Substitutions in a minibinder against Head Tail Connector Protein

The target, Head Tail Connector Protein: MSDVVGAVDLETAKKQLRVEYTEDDALITAYIAAATAQCEQICGREIVKRTDSNALCESVDTVPAAVKTWVLLTVTDLYEKRGASESPVATGRRFYDHLLDGYRTF

The starting binder, 71 residues: SKRYRRLKRLFLKLAKDPNIEPLDAMRELRKNMKEPEDYLVFFEVVRELKNTPEGKRMKKIMEEADELEAQ

A model of the two together, with the target as the first chain:
């Protein structure tokens, strides 16, 4: 389990998911961390700085809207899959990844 | 909202076009979605329509486009 600093806060993610209860807070927090880690792998850099001198941001407050959007969409996908009967794998992943194009190290 | 209605109309136009090619559909979406907020709202349209014939078709279009781009 990485020590990733989430690129969006819990309340923002809950608004996106339309979740008003608190029973899933730990689960959603774990999804924020997972989505942020995935974003860091795609971009080749830390999003919110821990140890990487080439991190995108010093704090969550300065994470660009496109990066926050990508993370929010990924959290939504993870949350909807948690018990869904359908298989939502590969639902336009390459389309949404374009949000990150300006923030990759390559 | 205005953004929601605009993106829903675009979604339905593409999903209902019997001749649309998957990559052309994605290109048209990108052309009309310039702001990050467009992607959030588009995702809401997808969620609203997921169980409709149009939603199921759009899902297949997007999946096929991913496959074609992977080749």
């Amino acid at each position: 389990m990485s020590d990733v600093v989430g690129a969006v806060d819990l309340e923002t993610a809950k608004k996106q998911l339309r979740v008003e209860y608190t029973e899933d807070d730990a689960l959603i927090t774990a999804y924020i961390a997972a989505a942020t880690a995935q974003c860091e792998q795609i971009c080749g850099r830390e999003i919110v700085k821990r140890t990487d001198s080439n991190a995108l941001c010093e704090s969550v407050d300065t994470v660009p809207a496109a990066v926050k959007t990508w993370v929010l969409l990924t959290v939504t996908d993870l949350y909807e899959k948690r018990g869904a009967s359908e298989s939502p794998v590969a639902t336009g992943r390459r389309f949404y990844d374009h949000l990150l194009d300006g923030y990759r190290t390559f | 909202s205005k953004r929601y209605r605009r993106l829903k109309r675009l979604f339905l136009k593409l999903a209902k076009d019997p001749n649309i090619e998957p990559l052309d559909a994605m290109r048209e979406l990108r052309k009309n979605m310039k702001e990050p907020e467009d992607y959030l709202v588009f995702f809401e349209v997808v969620r609203e329509l997921k169980n409709t014939p149009e939603g199921k078709r759009m899902k297949k279009i997007m999946e096929e486009a991913d496959e074609l781009e992977a080749q």

The site is mostly helical. Binder helices 2, 3 and 4 surround target F95, helix 3 also lies along target T69 and L73, and helix 4 meets the stretch from target T91 to R94. All structures and effects here come from computation, not measurement. Each design makes one substitution in the reference, meaning the best binder so far.

The first design is F43D, in helix 3, where phenylalanine rests against target L73, T76 and Y96. Given F43D, the model would expect improved binding, so it becomes the reference. Aspartate still touches L73 and hydrogen-bonds to Y96, while binder R30 gains a salt bridge to target D101. The tyrosine hydroxyl probably favors a polar partner here.

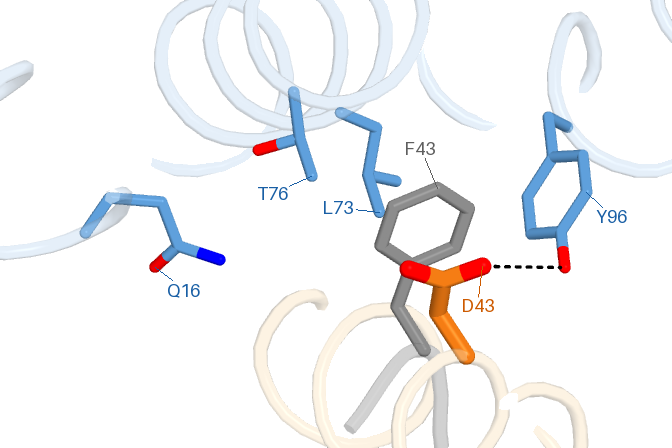
F43D near target Q16, L73, T76 and Y96, with the old side chain gray, the new one orange and target residues blue. Here and below, any dashes link polar atoms that lie close in one sampled model; the text follows the consensus of the predictions, so the two can differ.

K60E reverses the charge of a helix 4 lysine that has no lasting target contact. With K60E in place, the binder is predicted to roughly match the reference, which stays. Glutamate finds no partner either, so charge here seems to matter little.

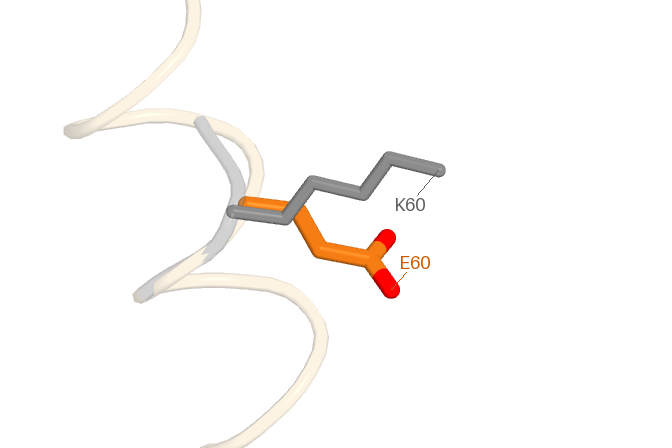
K60E, with no target residue close enough to draw.

D43E lengthens the aspartate that touches target L73 and hydrogen-bonds to Y96. The binder with D43E is expected to underperform the reference, so aspartate stays. Glutamate keeps both contacts, but binder R30 loses its bridge to target D101. Perhaps the extra methylene nudges the binder out of position.

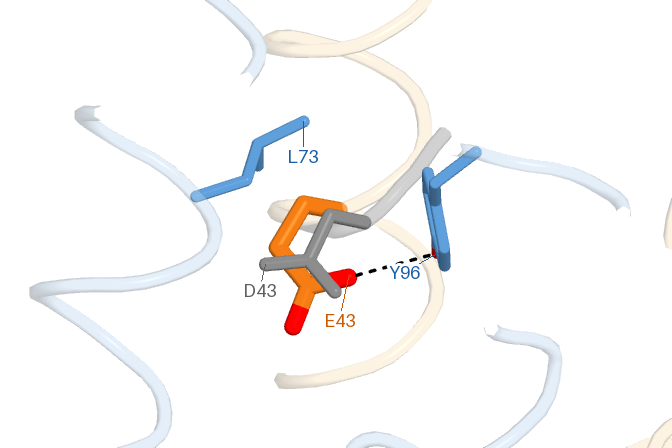
D43E beside target L73 and Y96.

K50S shortens a loop lysine that makes no consistent target contact. Taken on its own, K50S appears about binding-neutral in the model and is not kept. Serine is also out of contact. Binder R47 gains a salt bridge to target D77 as R30 loses its own to D101, possibly an even trade.

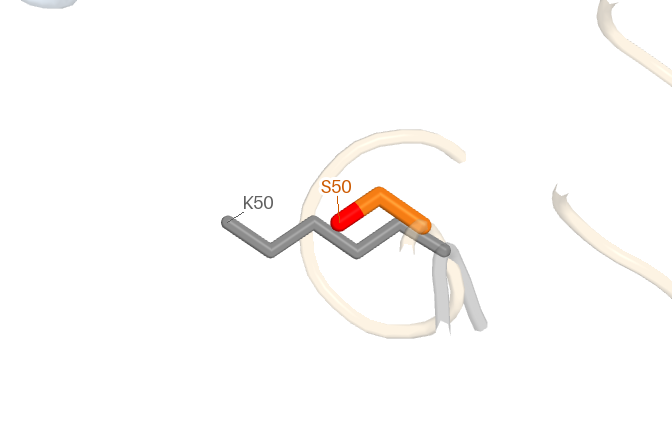
K50S, with no target residue within drawing range.

R30P replaces the helix 2 arginine that lies against target H98 and pairs with D101. Given R30P, predicted binding is diminished, and arginine stays. Proline touches target F95 and H98 but cannot form a salt bridge, and binder F42 and M62 lose contact with target Y96. Losing arginine's reach and charge probably hurts, and proline may also strain the helix.

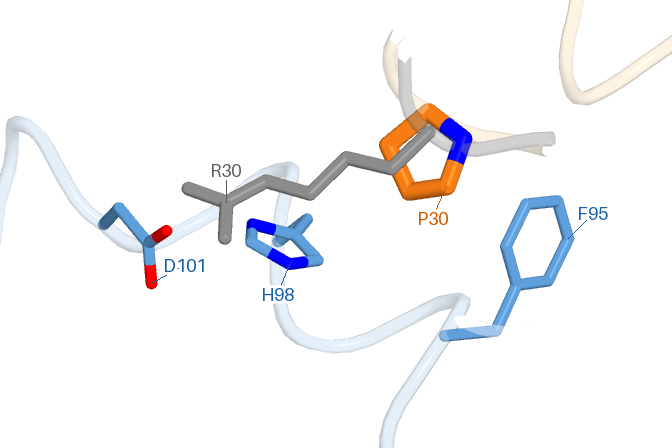
R30P near target F95, H98 and D101.

M33K changes a loop methionine that sits against target F95. With M33K in place, the binder is predicted to fall far below the reference, so it is dropped. The model finds no reliable placement for it, leaving no contacts to read. A charged amine is probably a poor replacement for a nonpolar group against that ring.

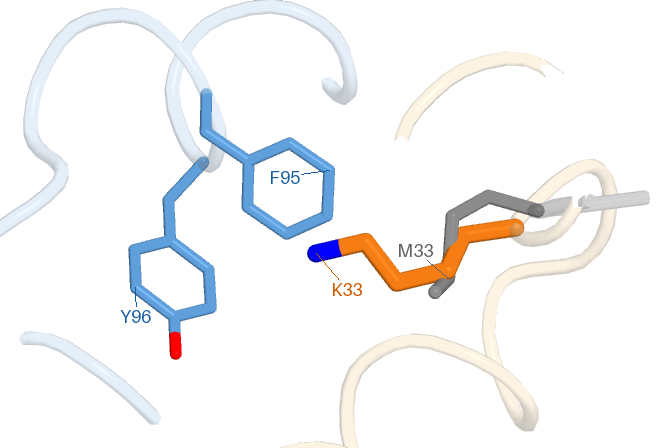
M33K overlaid on the reference pose, near target F95 and Y96.

P36Q swaps the helix 3 proline that touches target A65 and A66. The binder with P36Q is computed to underperform the reference and is set aside. Glutamine holds on to A65 only. A compact, rigid ring likely fits against these small alanines better than a longer side chain.

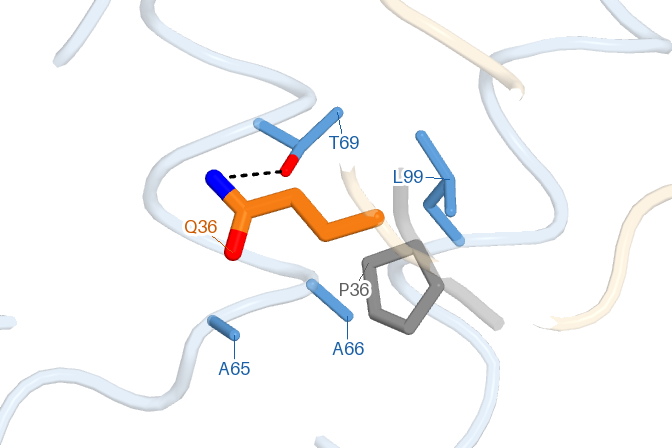
P36Q near target A65, A66, T69 and L99.

F11L alters a helix 1 phenylalanine with no regular target contact. Taken on its own, F11L appears to favor binding in the model, and it joins F43D in the reference. Leucine is also clear of the target, but binder P36, D43 and R47 gain packing against target T69, Y96 and T76 respectively. The effect is presumably indirect, perhaps through how the binder's helices settle together.

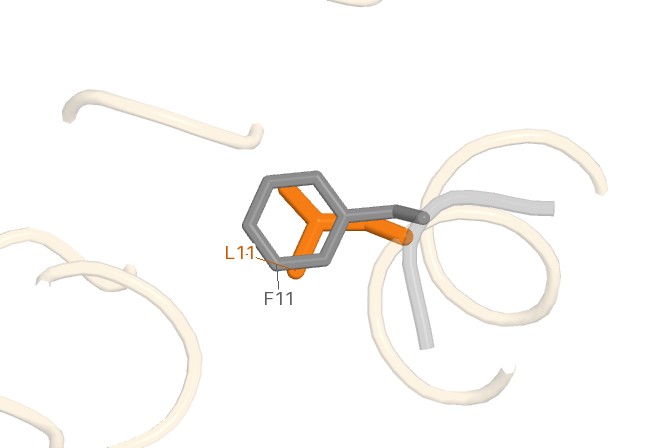
F11L, with no target residue near enough to show.

L40E puts an acid in place of the helix 3 leucine lying against target T69, L72 and L73. Given L40E, the model would expect stronger binding, and it is carried forward. Glutamate only grazes target Q16, T69 and L73, and binder E44 loses its salt bridge to target R18. However, binder P36 now reaches target L99, Y39 reaches H98, and D43 forms a salt bridge with R93. The benefit may come from helix 3 reseating.

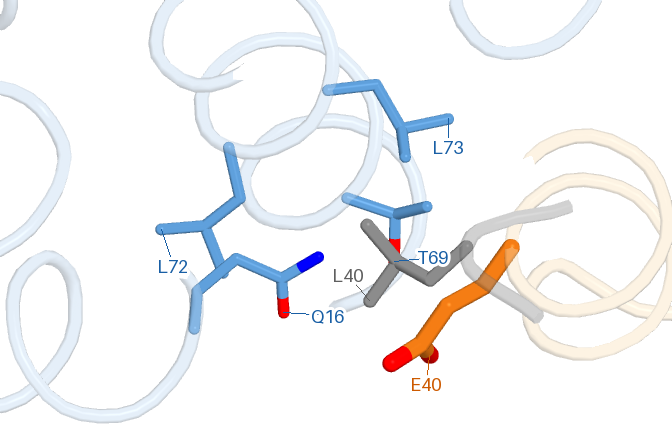
L40E near target Q16, T69, L72 and L73.

D66Q changes the helix 4 aspartate that hydrogen-bonds to the backbone of target G92, R93 and R94. With D66Q in place, the binder is expected to do much worse than the reference, so aspartate stays. No dependable complex emerges. A short carboxylate suits a run of backbone NH groups, and the longer, neutral amide probably cannot reproduce that arrangement.

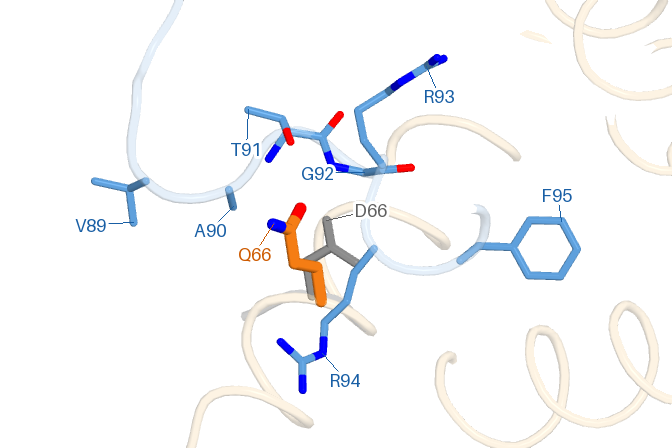
D66Q overlaid on the reference pose, beside target V89 through F95.

F42L trims the helix 3 phenylalanine that contacts target F95 and Y96. The binder with F42L is predicted to trail the reference by a wide margin and is discarded. Leucine reaches only F95, and neighboring binder D43 loses its hydrogen bond to Y96 and its bridge to R93. The larger ring seems necessary to span both target aromatics.

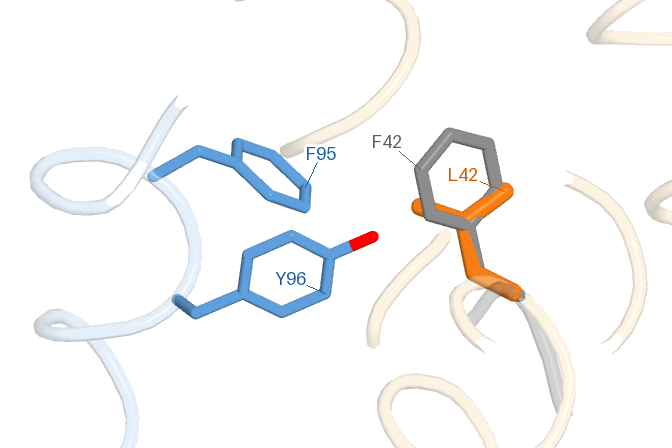
F42L beside target F95 and Y96.

E63D shortens a helix 4 glutamate that just brushes target A90, T91 and G92. Taken on its own, E63D appears to leave predicted binding about the same, and the reference stands. Aspartate hydrogen-bonds to T91 and the G92 backbone, but the contacts do not explain why this brings no gain.

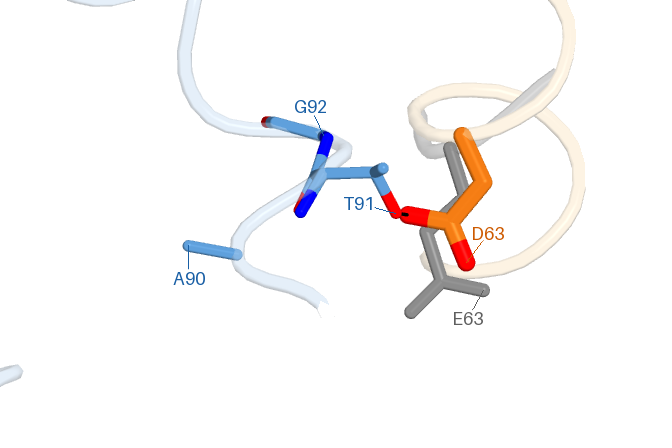
E63D near target A90, T91 and G92.

R30S removes the arginine that, in this reference, hydrogen-bonds to target H98 and bridges to D101. Given R30S, the model would expect greatly diminished binding, so arginine remains. Serine scarcely reaches target F95 and H98, and binder Y39, F42 and D43 lose contacts with target H98, Y96 and R93 respectively. Like proline, it lacks the length and charge that seem to steady this side of the interface.

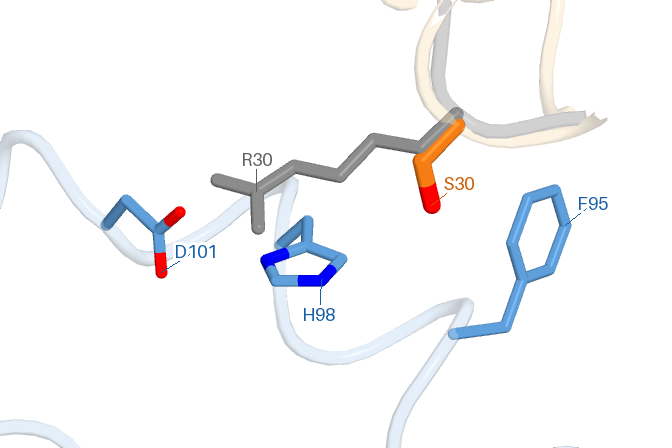
R30S near target F95, H98 and D101.

L29K replaces a helix 2 leucine resting on target F95. With L29K in place, predicted binding falls far short of the reference, and leucine is retained. The variant cannot be placed on the target with any certainty. Burying a charge in the nonpolar pocket around F95 is the likely problem.

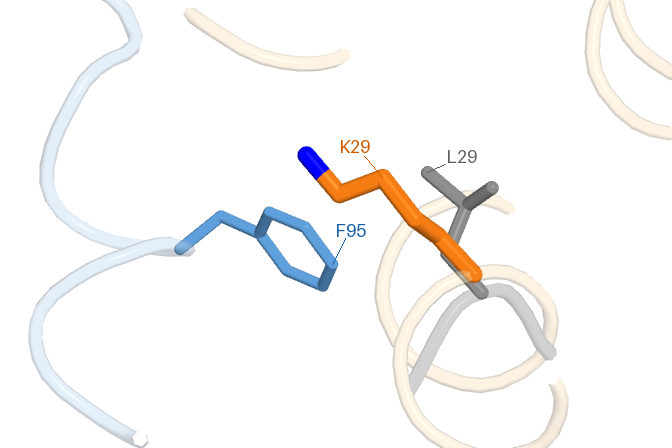
L29K overlaid on the reference pose, beside target F95.

P36F enlarges the proline that now touches target A65, A66 and L99. The binder with P36F is expected to badly underperform the reference, so proline stays. The model settles on no convincing complex. Together with glutamine, this suggests a tight spot where even nonpolar bulk is unwelcome.

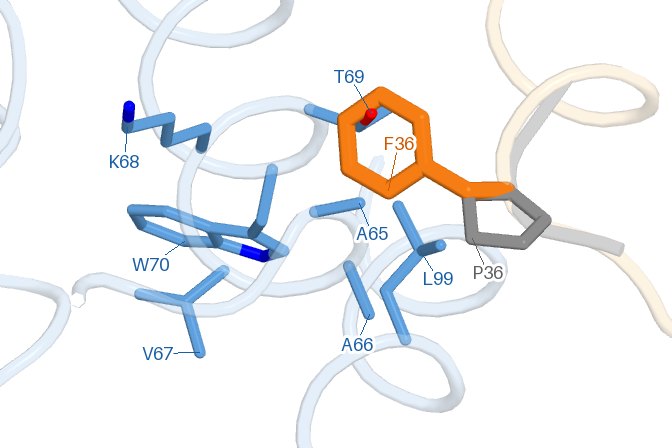
P36F overlaid on the reference pose, near target A65 through W70 and L99.

M33Q exchanges the methionine on target F95 for a neutral, polar residue of similar size. Taken on its own, M33Q appears to strongly disfavor binding in the model and is not adopted. As with lysine, no trustworthy bound structure results. Since glutamine is uncharged, polarity itself looks like the shared problem.

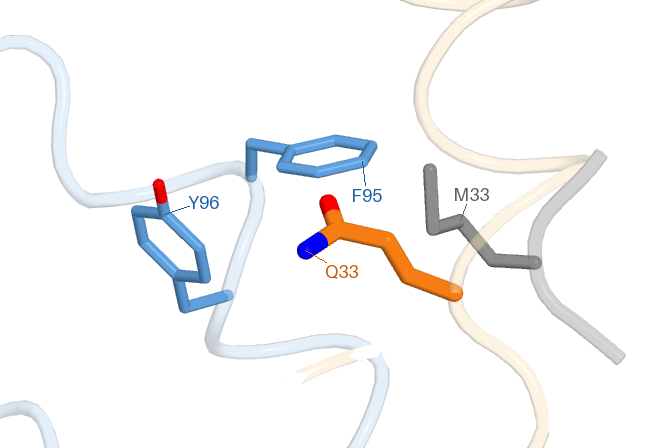
M33Q overlaid on the reference pose, near target F95 and Y96.

The best design overall is F43D+F11L+L40E, predicted to bind far better than the starting binder, with a confidently modelled interface.

Its sequence: SKRYRRLKRLLLKLAKDPNIEPLDAMRELRKNMKEPEDYEVFDEVVRELKNTPEGKRMKKIMEEADELEAQ

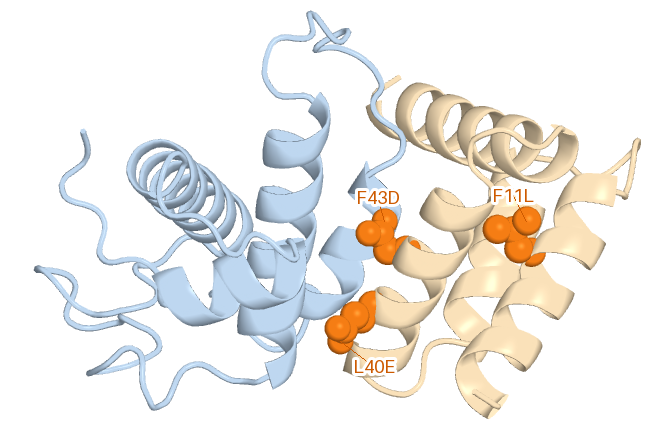
The final complex, target pale blue and binder pale orange, with side chains that differ from the start as orange spheres.

For this target, the predictions favor a nonpolar pocket around F95. Binder L29, M33 and F42 appear essential to it, and M26, Y39 and M62 also line it but are untested. Around that pocket, they favor specific polar partners: aspartate at binder 66 for the target's G92 to R94 backbone, aspartate at 43 for Y96 and R93, and arginine at 30 for H98 and D101. Binder 36 does best as a compact proline against target A65 and A66.

Leucine at binder 11 and glutamate at 40 are also favored, apparently indirectly, while 50, 60 and 63 tolerate the substitutions tried. The predictions argue against polar or charged residues at 29 and 33, smaller side chains at 30 and 42, bulk at 36, and longer replacements for the aspartates at 43 and 66.